# Side-chain swaps in an antibody Fv against a MarR-type protein

Our target is an HTH marR-type domain-containing protein: MRRRMLAQLEPWGITPHHARALRCIGETDRARLRDVADRLRIAARSATEVVDALQEKGLVTREPDPLDRRATLVSPTEDGRRLVEAIDAARAERNAEFFGALTAQDRATLHRILGSLPVE

We start from this Fv, its heavy (H:) and light (L:) chains each numbered sequentially: VH: QVQLVQSGAEVKKPGASVKVSCKAFGYTFTKSPIHWVRQAPGQGLEWVGWIDPLNGYTRYAQKFQGRVTMTRDTSISTAYMELSRLRSDDTAVYYCARRNYSLSLALDSWGQGTMVTVSS VL: DIQMTQSPSSVSASVGDRVTIACQASQYVVRFLNWYQQRPGKAPQLLIYAADSLASGVPSRFSGSGSGTDFTLTINSLQPEDFATYYCQQSGVPPATFGGGTKLEIK

Predicted complex (target, then binder):
């Protein structure tokens, strides 16, 4: 799991911390920089540094907040969204391989357990 | 105008080493990784590895691990690829190419190629 | 490593024809897939990045499509300068692997 995520990040030269920030920015689209810092529980300067790194790699953009000239809005680019999607896809493939490695008895046991759960 | 200019053709005997240079023009050398890609006569493109000029980080294709070394000299905006213990099947044109983060990691500028011929 | 399989390996066509070249990845690559054109004796040149975006200066008769594992390059109304070898390449996961190439020859 971790190794596959690191392989996805290497071409971009970013860390798992940068990737977590990118996902946070994608969830809130056009988020204020201070809100990103609060969600990540980091200092405002640290959020600025992370956003600077992501912007230099073409993964986010920033623009002034039209309602508050001292605030900055941050959004993912198309490449930023694609990178998050690629990480999620690699995670999904890993999960499929894990379940595919189960024995027939393990699969039958899992099927029985899942069949007893109330809904999707 | 972005340009990558490579060193001239080389003829080597089996067992020797070769070092190919790639000088960058028209952009900030340290902001974009350099890839090395080779092409044997009549064959397709084969990725050799890449170097991040900012910090010297490298990644090599497993086939070349232990035989290839990529370096750079940021003072003259030049990347190098050295291949040791040459064999006849290392005969190829060796290209350097720039990774462009703004173009989704595509290799948007290529050197003219350096022919390396390995023969007895 | 992600293997990239191109088909066909070669194709003969006439000026004005429509040509389609396929590229398959052995694993899901989202849309970090690029196409390069290489004319005889020349270095490769970027043609398409991110599966479907044309590089600067590339004519609109070129188009790319696909996602995941299956990708296509299409050349509408072939011109004399289009006779070259075409390579796909995934750039999302190291090593950055290339397809085997498709040589487009004049009929």
């Amino acid at each position: 799991m971790r190794r596959r995520m690191l392989a996805q990040l290497e071409p971009w030269g970013i860390t798992p911390h940068h990737a977590r920030a990118l996902r946070c920015i994608g969830e809130t689209d056009r988020a204020r920089l201070r809100d990103v810092a609060d969600r990540l529980r980091i200092a405002a300067r640290s959020a600025t540094e992370v956003v600077d790194a992501l912007q230099e790699k073409g993964l986010v953009t920033r623009e002034p907040d039209p309602l508050d000239r001292r605030a900055t809005l941050v959004s993912p680019t198309e490449d930023g969204r694609r990178l998050v999607e690629a990480i999620d896809a690699a995670r999904a493939e890993r999960n499929a391989e894990f379940f595919g490695a189960l024995t027939a008895q393990d699969r039958a046991t899992l099927h029985r357990i899942l069949g007893s759960l109330p809904v999707e | 105008q972005v340009q990558l200019v490579q060193s001239g053709a080389e003829v080597k005997k089996p067992g020797a080493s070769v070092k190919v240079s790639c000088k960058a023009f028209g952009y900030t050398f340290t902001k974009s990784p350099i890839h090395w890609v080779r092409q044997a006569p009549g064959q397709g493109l084969e990725w050799v590895g890449w170097i991040d000029p900012l910090n010297g980080y490298t990644r090599y294709a497993q086939k070349f691990q232990g035989r290839v070394t990529m370096t750079r000299d940021t003072s003259i905006s030049t990347a190098y690829m050295e291949l040791s213990r040459l064999r006849s099947d290392d005969t190829a044109v060796y290209y350097c190419a720039r990774r462009n983060y703004s173009l989704s990691l595509a290799l948007d500028s290529w050197g003219q190629g350096t022919m390396v011929t390995v023969s007895s | 490593d992600i293997q990239m399989t191109q088909s066909p390996s070669s194709v003969s066509a006439s000026v004005g024809d429509r040509v389609t070249i396929a590229c398959q990845a052995s694993q899901y690559v989202v849309r970090f897939l690029n196409w390069y054109q290489q004319r005889p004796g020349k270095a490769p040149q970027l043609l398409i990045y991110a599966a479907d975006s044309l590089a600067s200066g590339v004519p609109s008769r070129f188009s790319g499509s696909g996602s995941g594992t299956d990708f296509t390059l299409t050349i509408n109304s072939l011109q004399p300068e289009d006779f070259a070898t075409y390579y796909c390449q995934q750039s999302g996961v190291p090593p950055a692997t290339f397809g085997g190439g498709t040589k487009l020859e004049i009929k």

Every structure and every verdict on binding here is computed, not measured.

## H:Y101D

Let's begin in CDR-H3, where H:Y101 rests against the target's W12 and K57 and hydrogen bonds to K57. Target residues carry no prefix. The swap is to aspartate.

All told, the H:Y101D variant is predicted to bind the target far more weakly. It has no reliable modelled position, so I can only infer that a short acid cannot replace the ring, even with a lysine nearby. The starting design remains the parent, our best design so far.

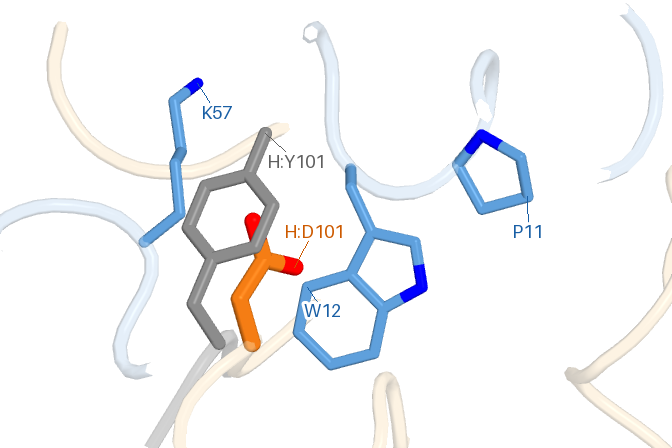
H:Y101D laid onto the parent's pose, with the old side chain gray, the new one orange, and target P11, W12 and K57 blue. Each close-up shows one of several predicted models, with close polar atoms joined by dashes; only those that persist from model to model count as bonds in the text.

## H:Y101T

Now the same tyrosine, with its hold on W12 and K57, becomes threonine, which is uncharged and still has a hydroxyl.

H:Y101T, applied to this binder, yields a far looser predicted binder. Again the placement is uncertain. The aspartate's charge probably isn't the whole story, since both replacements give up the ring's reach and surface. We keep the tyrosine.

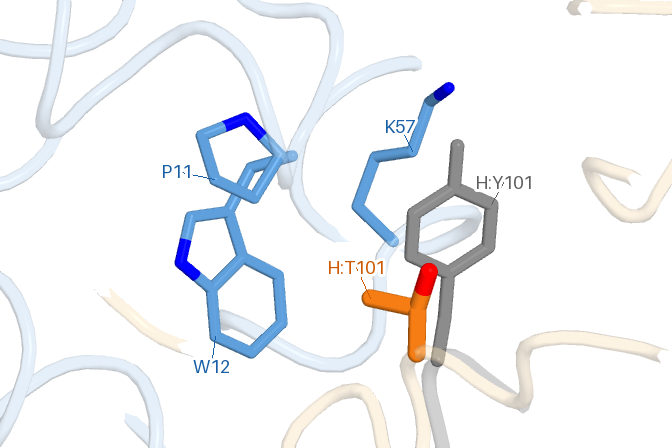
H:Y101T laid onto the parent's pose, beside target P11, W12 and K57.

## H:S102F

Next door, H:S102 has no steady contact with the target. This variant puts phenylalanine there.

I'd call H:S102F a big winner for predicted binding. The new ring lies against E56 and against G58, a loop residue. Glycine leaves its backbone accessible, and a flat ring plausibly covers surface there that serine cannot reach. This variant becomes the parent.

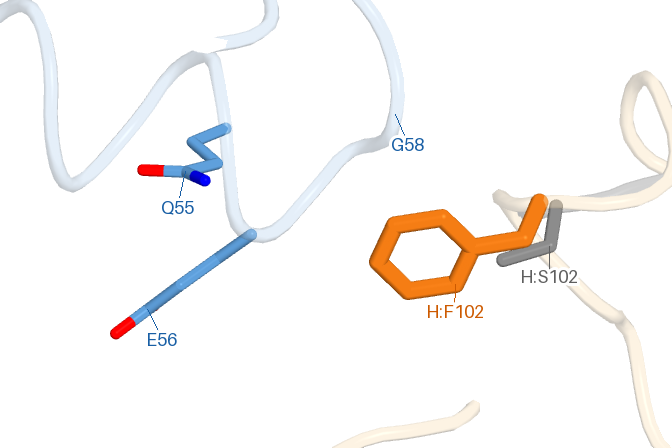
H:S102F with target Q55, E56 and G58.

## H:F102W, H:L105F and L:R31Y

Here H:F102, lying on E56 and G58, grows to tryptophan. H:L105, nestled against P11 and W12, becomes phenylalanine. And in CDR-L1, L:R31, close to the like-charged R82, becomes tyrosine.

With these swaps in place, the target is predicted to be engaged far worse than by the parent. No trustworthy complex emerges. Larger rings may crowd CDR-H3, but I can't single out a swap, and none is kept.

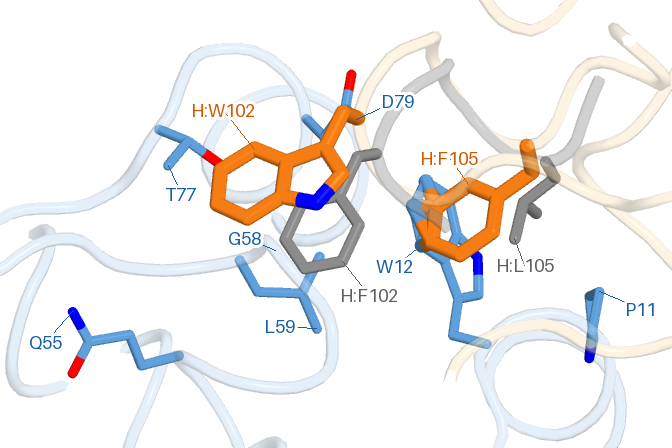
H:F102W and H:L105F amid target residues including P11, W12, Q55 and G58.

## H:R59H, L:V29I and L:P94L

In CDR-H2, H:R59 forms a salt bridge with E10 and becomes histidine. L:V29, which has no lasting target contact, becomes isoleucine. In CDR-L3, L:P94 touches E10 and P11 and becomes leucine.

All told, this variant is expected to bind more strongly. The histidine leans on E10 and hydrogen bonds to it, the leucine also meets E10, and the isoleucine stays out of contact. Nearby, L:V93 picks up Q8, while H:W50 loses its packing against E10. Removing the proline may let CDR-L3 settle differently, though the credit belongs to the set. All three swaps go into the new parent.

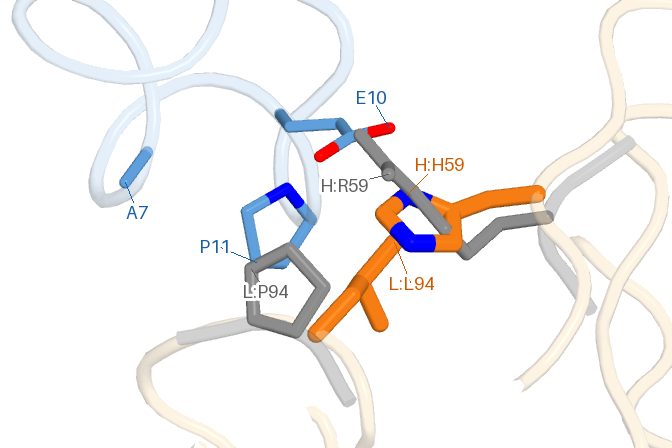
L:P94L and H:R59H with target A7, E10 and P11.

## L:Y28N, L:R31E and L:A50D

Over in the light chain, L:Y28 hydrogen bonds to E85 and rests on A89; it becomes asparagine. L:R31, near R82, becomes glutamate, and L:A50 in CDR-L2, which just grazes R82, becomes aspartate.

Applied together, these swaps yield a far looser binder in the prediction, without a dependable pose. Acids near an arginine look attractive on paper, but the target's E78 and D79 are also close and may repel them. Losing the tyrosine could matter too. The parent stays.

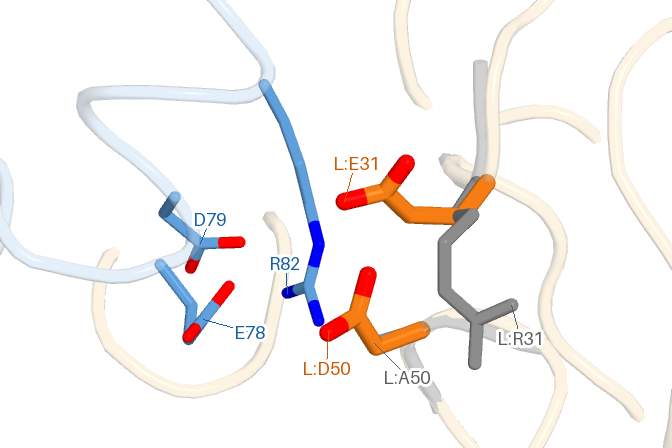
L:R31E and L:A50D laid onto the parent's pose, near target E78, D79 and R82.

## H:Y57N

Back in CDR-H2, H:Y57 lies against E10 and hydrogen bonds to it. The swap shortens it to asparagine.

I'd call H:Y57N neutral for predicted binding. The asparagine makes no steady target contact, so the tyrosine's contribution seems dispensable, perhaps because E10 has other partners. With nothing gained, we stay with the parent.

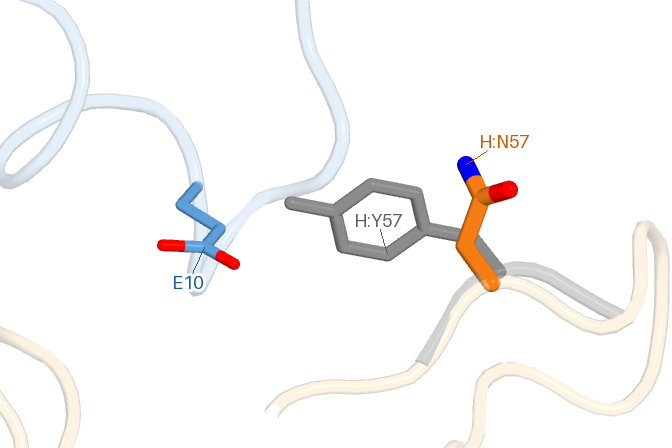
H:Y57N with target E10.

## H:W50L

In the same loop, H:W50 now only brushes E10. This variant trades it for leucine.

With H:W50L in place, the modelled target is engaged about as well as by the parent. Leucine has no stable contact there, and I infer that the big ring adds little in this parent. The swap isn't carried forward.

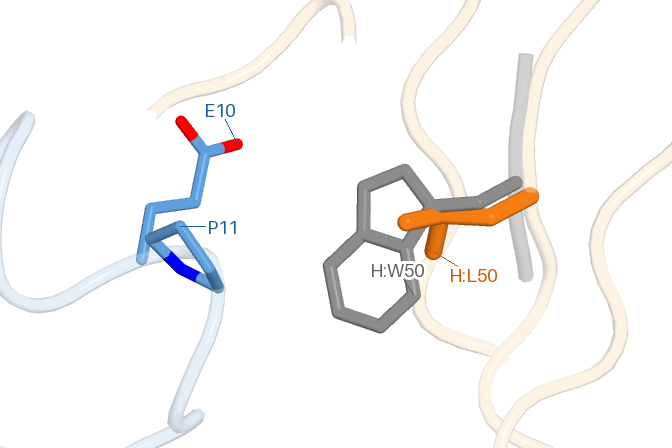
H:W50L with target E10 and P11.

## H:Y57T, H:L105A and L:R31Y

Now H:Y57, a partner of E10, becomes threonine. H:L105, against P11 and W12, shrinks to alanine, and L:R31, beside R82, becomes tyrosine.

All told, the variant's computed binding is far weaker. Yet the new tyrosine looks well connected, touching E78, D79 and R82 and hydrogen bonding to D79's side chain and backbone. Meanwhile, threonine lets go of E10, and alanine keeps W12 but loses P11. Since H:Y57N is tolerated, I suspect the missing leucine bulk, though it isn't tested alone. We keep the parent.

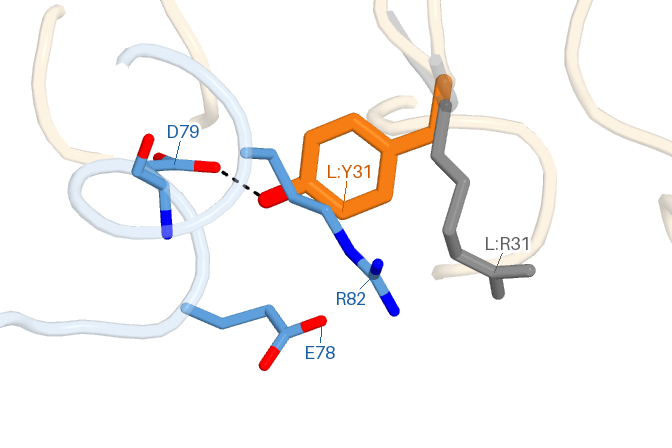
L:R31Y with target E78, D79 and R82.

## H:H59R, H:R99Q and L:R31A

H:H59, hydrogen bonded to E10, returns to arginine. In CDR-H3, H:R99 touches P11 and hydrogen bonds to its backbone; it becomes glutamine. L:R31, still facing R82, becomes alanine.

This trio, applied to our binder, yields a tighter predicted binder. The E10 salt bridge returns, glutamine keeps the bond to P11's backbone, and alanine sits against R82. H:W50 also gains contact with P11. Relief of the repulsion between arginines is a plausible contributor, but other variants remove L:R31 and fare badly, so that alone is no guarantee. This is our new parent.

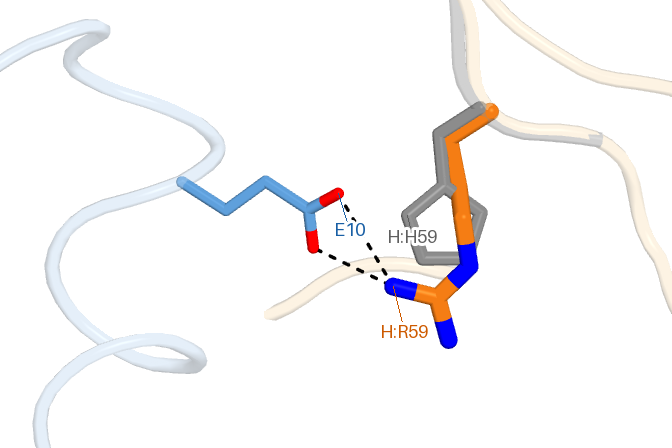
H:H59R with target E10.

## H:L105I

We return to H:L105, still seated on P11 and W12, and change only its branching by making it isoleucine.

On the prediction, I'd call H:L105I neutral for binding. Isoleucine touches both of the same residues, which suggests that a hydrophobic side chain of this size serves in either shape. The parent keeps its leucine.

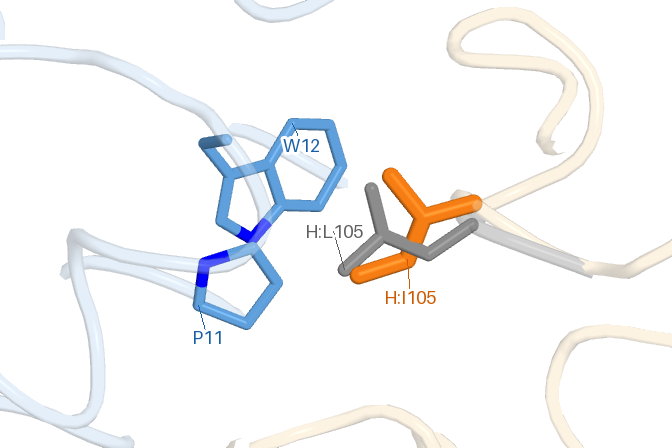
H:L105I with target P11 and W12.

## H:Y101R, L:A31L and L:G92Q

H:Y101, resting on W12 and K57, becomes arginine. L:A31, against R82, grows to leucine. In CDR-L3, L:G92, which skims A7, Q8 and P11, becomes glutamine.

With these in place, predicted engagement of the target is worse than the parent's. There are new contacts: arginine makes a salt bridge to E56, bonds to its backbone and touches K57, while glutamine bonds to Q8 and meets A86. H:K31 reaches E56, and H:S104 bonds to R82.

But position H:101 loses W12, H:F102 loses E56, L:Y28 no longer lies against E85, and the leucine hardly reaches R82. My reading is that the new polar contacts don't repay the lost packing. The parent stands.

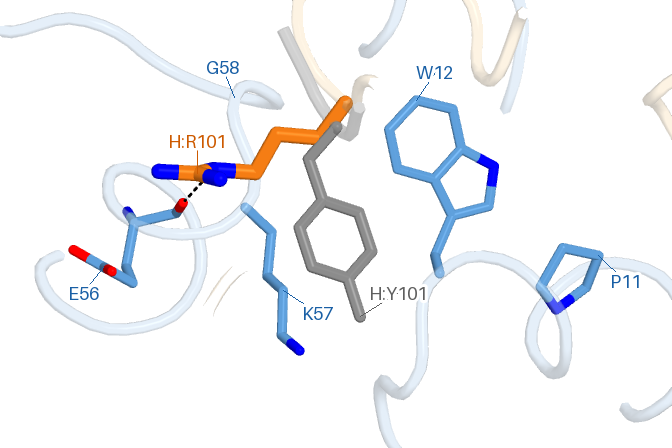
H:Y101R with target P11, W12, E56, K57 and G58.

## H:L54E, H:Q99M and L:L94F

H:L54, in CDR-H2 with no steady target partner, becomes glutamate. H:Q99, bonded to P11's backbone, becomes methionine. L:L94, which touches E10 and P11 in this parent, becomes phenylalanine.

All told, this variant is predicted to bind about the same. Glutamate stays out of contact, and phenylalanine takes over the leucine's contacts. Methionine gives up the hydrogen bond and only grazes P11, while H:W50 and H:L105 lose P11 as well. The contacts don't explain why those losses cost so little. None of the swaps is kept.

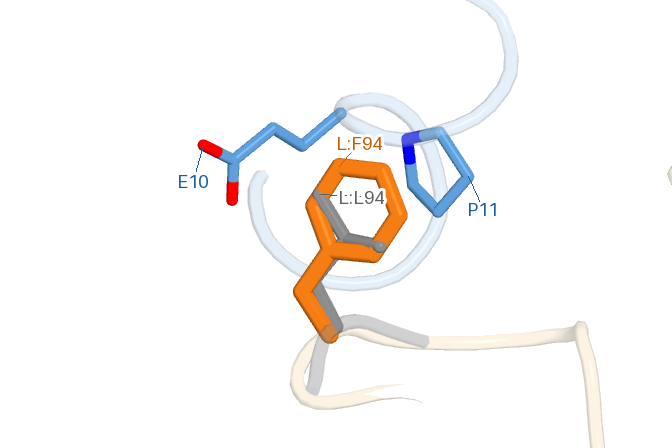
L:L94F with target E10 and P11.

## L:Y28H

L:Y28 lies along E85 and A89 and hydrogen bonds to E85. Here it becomes a smaller ring, histidine.

L:Y28H yields a binder computed to be roughly equivalent to the parent. Histidine keeps A89 but loses E85, and H:W50 slips off P11. Apparently the bond to E85 isn't essential. The parent is unchanged.

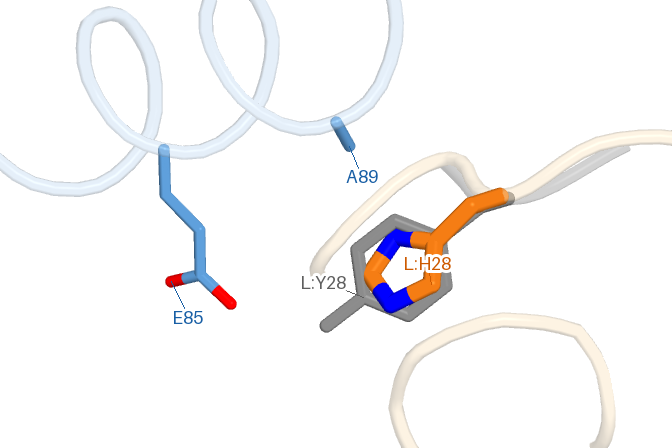
L:Y28H with target E85 and A89.

## H:R59Y, H:Y101L and H:L105V

H:R59, salt bridged to E10, becomes tyrosine. H:Y101, on W12 and K57, becomes leucine, and H:L105, on P11 and W12, becomes valine.

I'd call this set a heavy loser for predicted binding. Leucine still touches W12 and K57, but tyrosine finds no steady partner and valine holds only W12. H:W50 also loses P11, and L:Y28 its packing against E85. The lost salt bridge and the smaller side chains around W12 could each contribute. We stay with the parent.

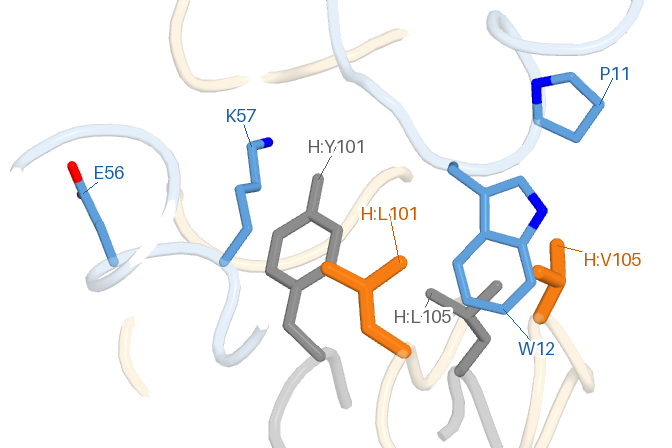
H:Y101L and H:L105V with target P11, W12, E56 and K57.

## L:F32Y, L:A50W and L:V93D

In CDR-L1, L:F32 sits among W12, R82 and L83, and gains a hydroxyl as tyrosine. L:A50, at the fringe of R82, becomes tryptophan. L:V93, against A7 and Q8, becomes aspartate.

With these swaps in place, the target is expected to be engaged far worse. Tryptophan does reach R82, but tyrosine keeps only W12, and aspartate merely brushes A7 and P11. H:S104 loses its backbone hydrogen bond to D79, and L:Y28 loses E85. Polar groups at hydrophobic contacts, or the added bulk, may displace the binder. None of this is carried forward.

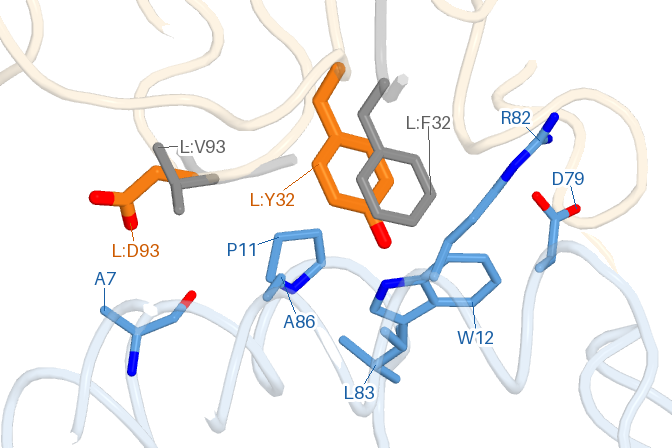
L:F32Y and L:V93D amid target residues including A7, W12, R82 and L83.

## The design with H:R99Q, H:S102F, L:V29I, L:R31A and L:P94L

That leaves our current parent as the best of the series, predicted to bind far better than the start and with a confidently modelled interface.

Here is its sequence: VH: QVQLVQSGAEVKKPGASVKVSCKAFGYTFTKSPIHWVRQAPGQGLEWVGWIDPLNGYTRYAQKFQGRVTMTRDTSISTAYMELSRLRSDDTAVYYCARQNYFLSLALDSWGQGTMVTVSS VL: DIQMTQSPSSVSASVGDRVTIACQASQYIVAFLNWYQQRPGKAPQLLIYAADSLASGVPSRFSGSGSGTDFTLTINSLQPEDFATYYCQQSGVLPATFGGGTKLEIK

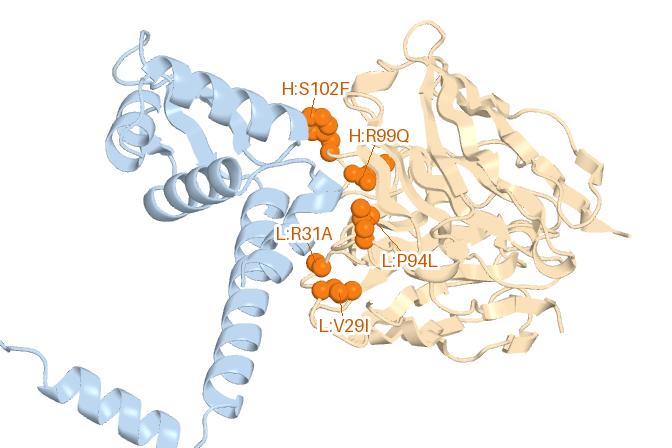
The whole final complex, with the target pale blue, the binder pale orange and side chains that differ from the start as orange spheres.

So what does this target want? The predictions favor hydrophobic cover around W12, supplied by tyrosine at H:101, leucine or isoleucine at H:105, and phenylalanine at L:32. They also favor phenylalanine at H:102, over E56 and G58, the clearest gain from a single swap.

Around that core, the favored design pairs H:R59 with E10, H:Q99 with P11's backbone and H:S104 with D79. It sets the small, neutral L:A31 beside R82, and lays the hydrophobic L:V93 and L:L94 along the helix from A7 to P11, although none of these is tested alone. H:W50, H:Y57 and L:Y28 each tolerate a smaller replacement.

Above all, the predictions argue against short polar residues at H:101. More tentatively, because those swaps come in groups, they disfavor resizing H:105, crowding acids near E78 and D79, and adding polarity at L:32 and L:93. They favor keeping the packing around W12 over trading it for new hydrogen bonds.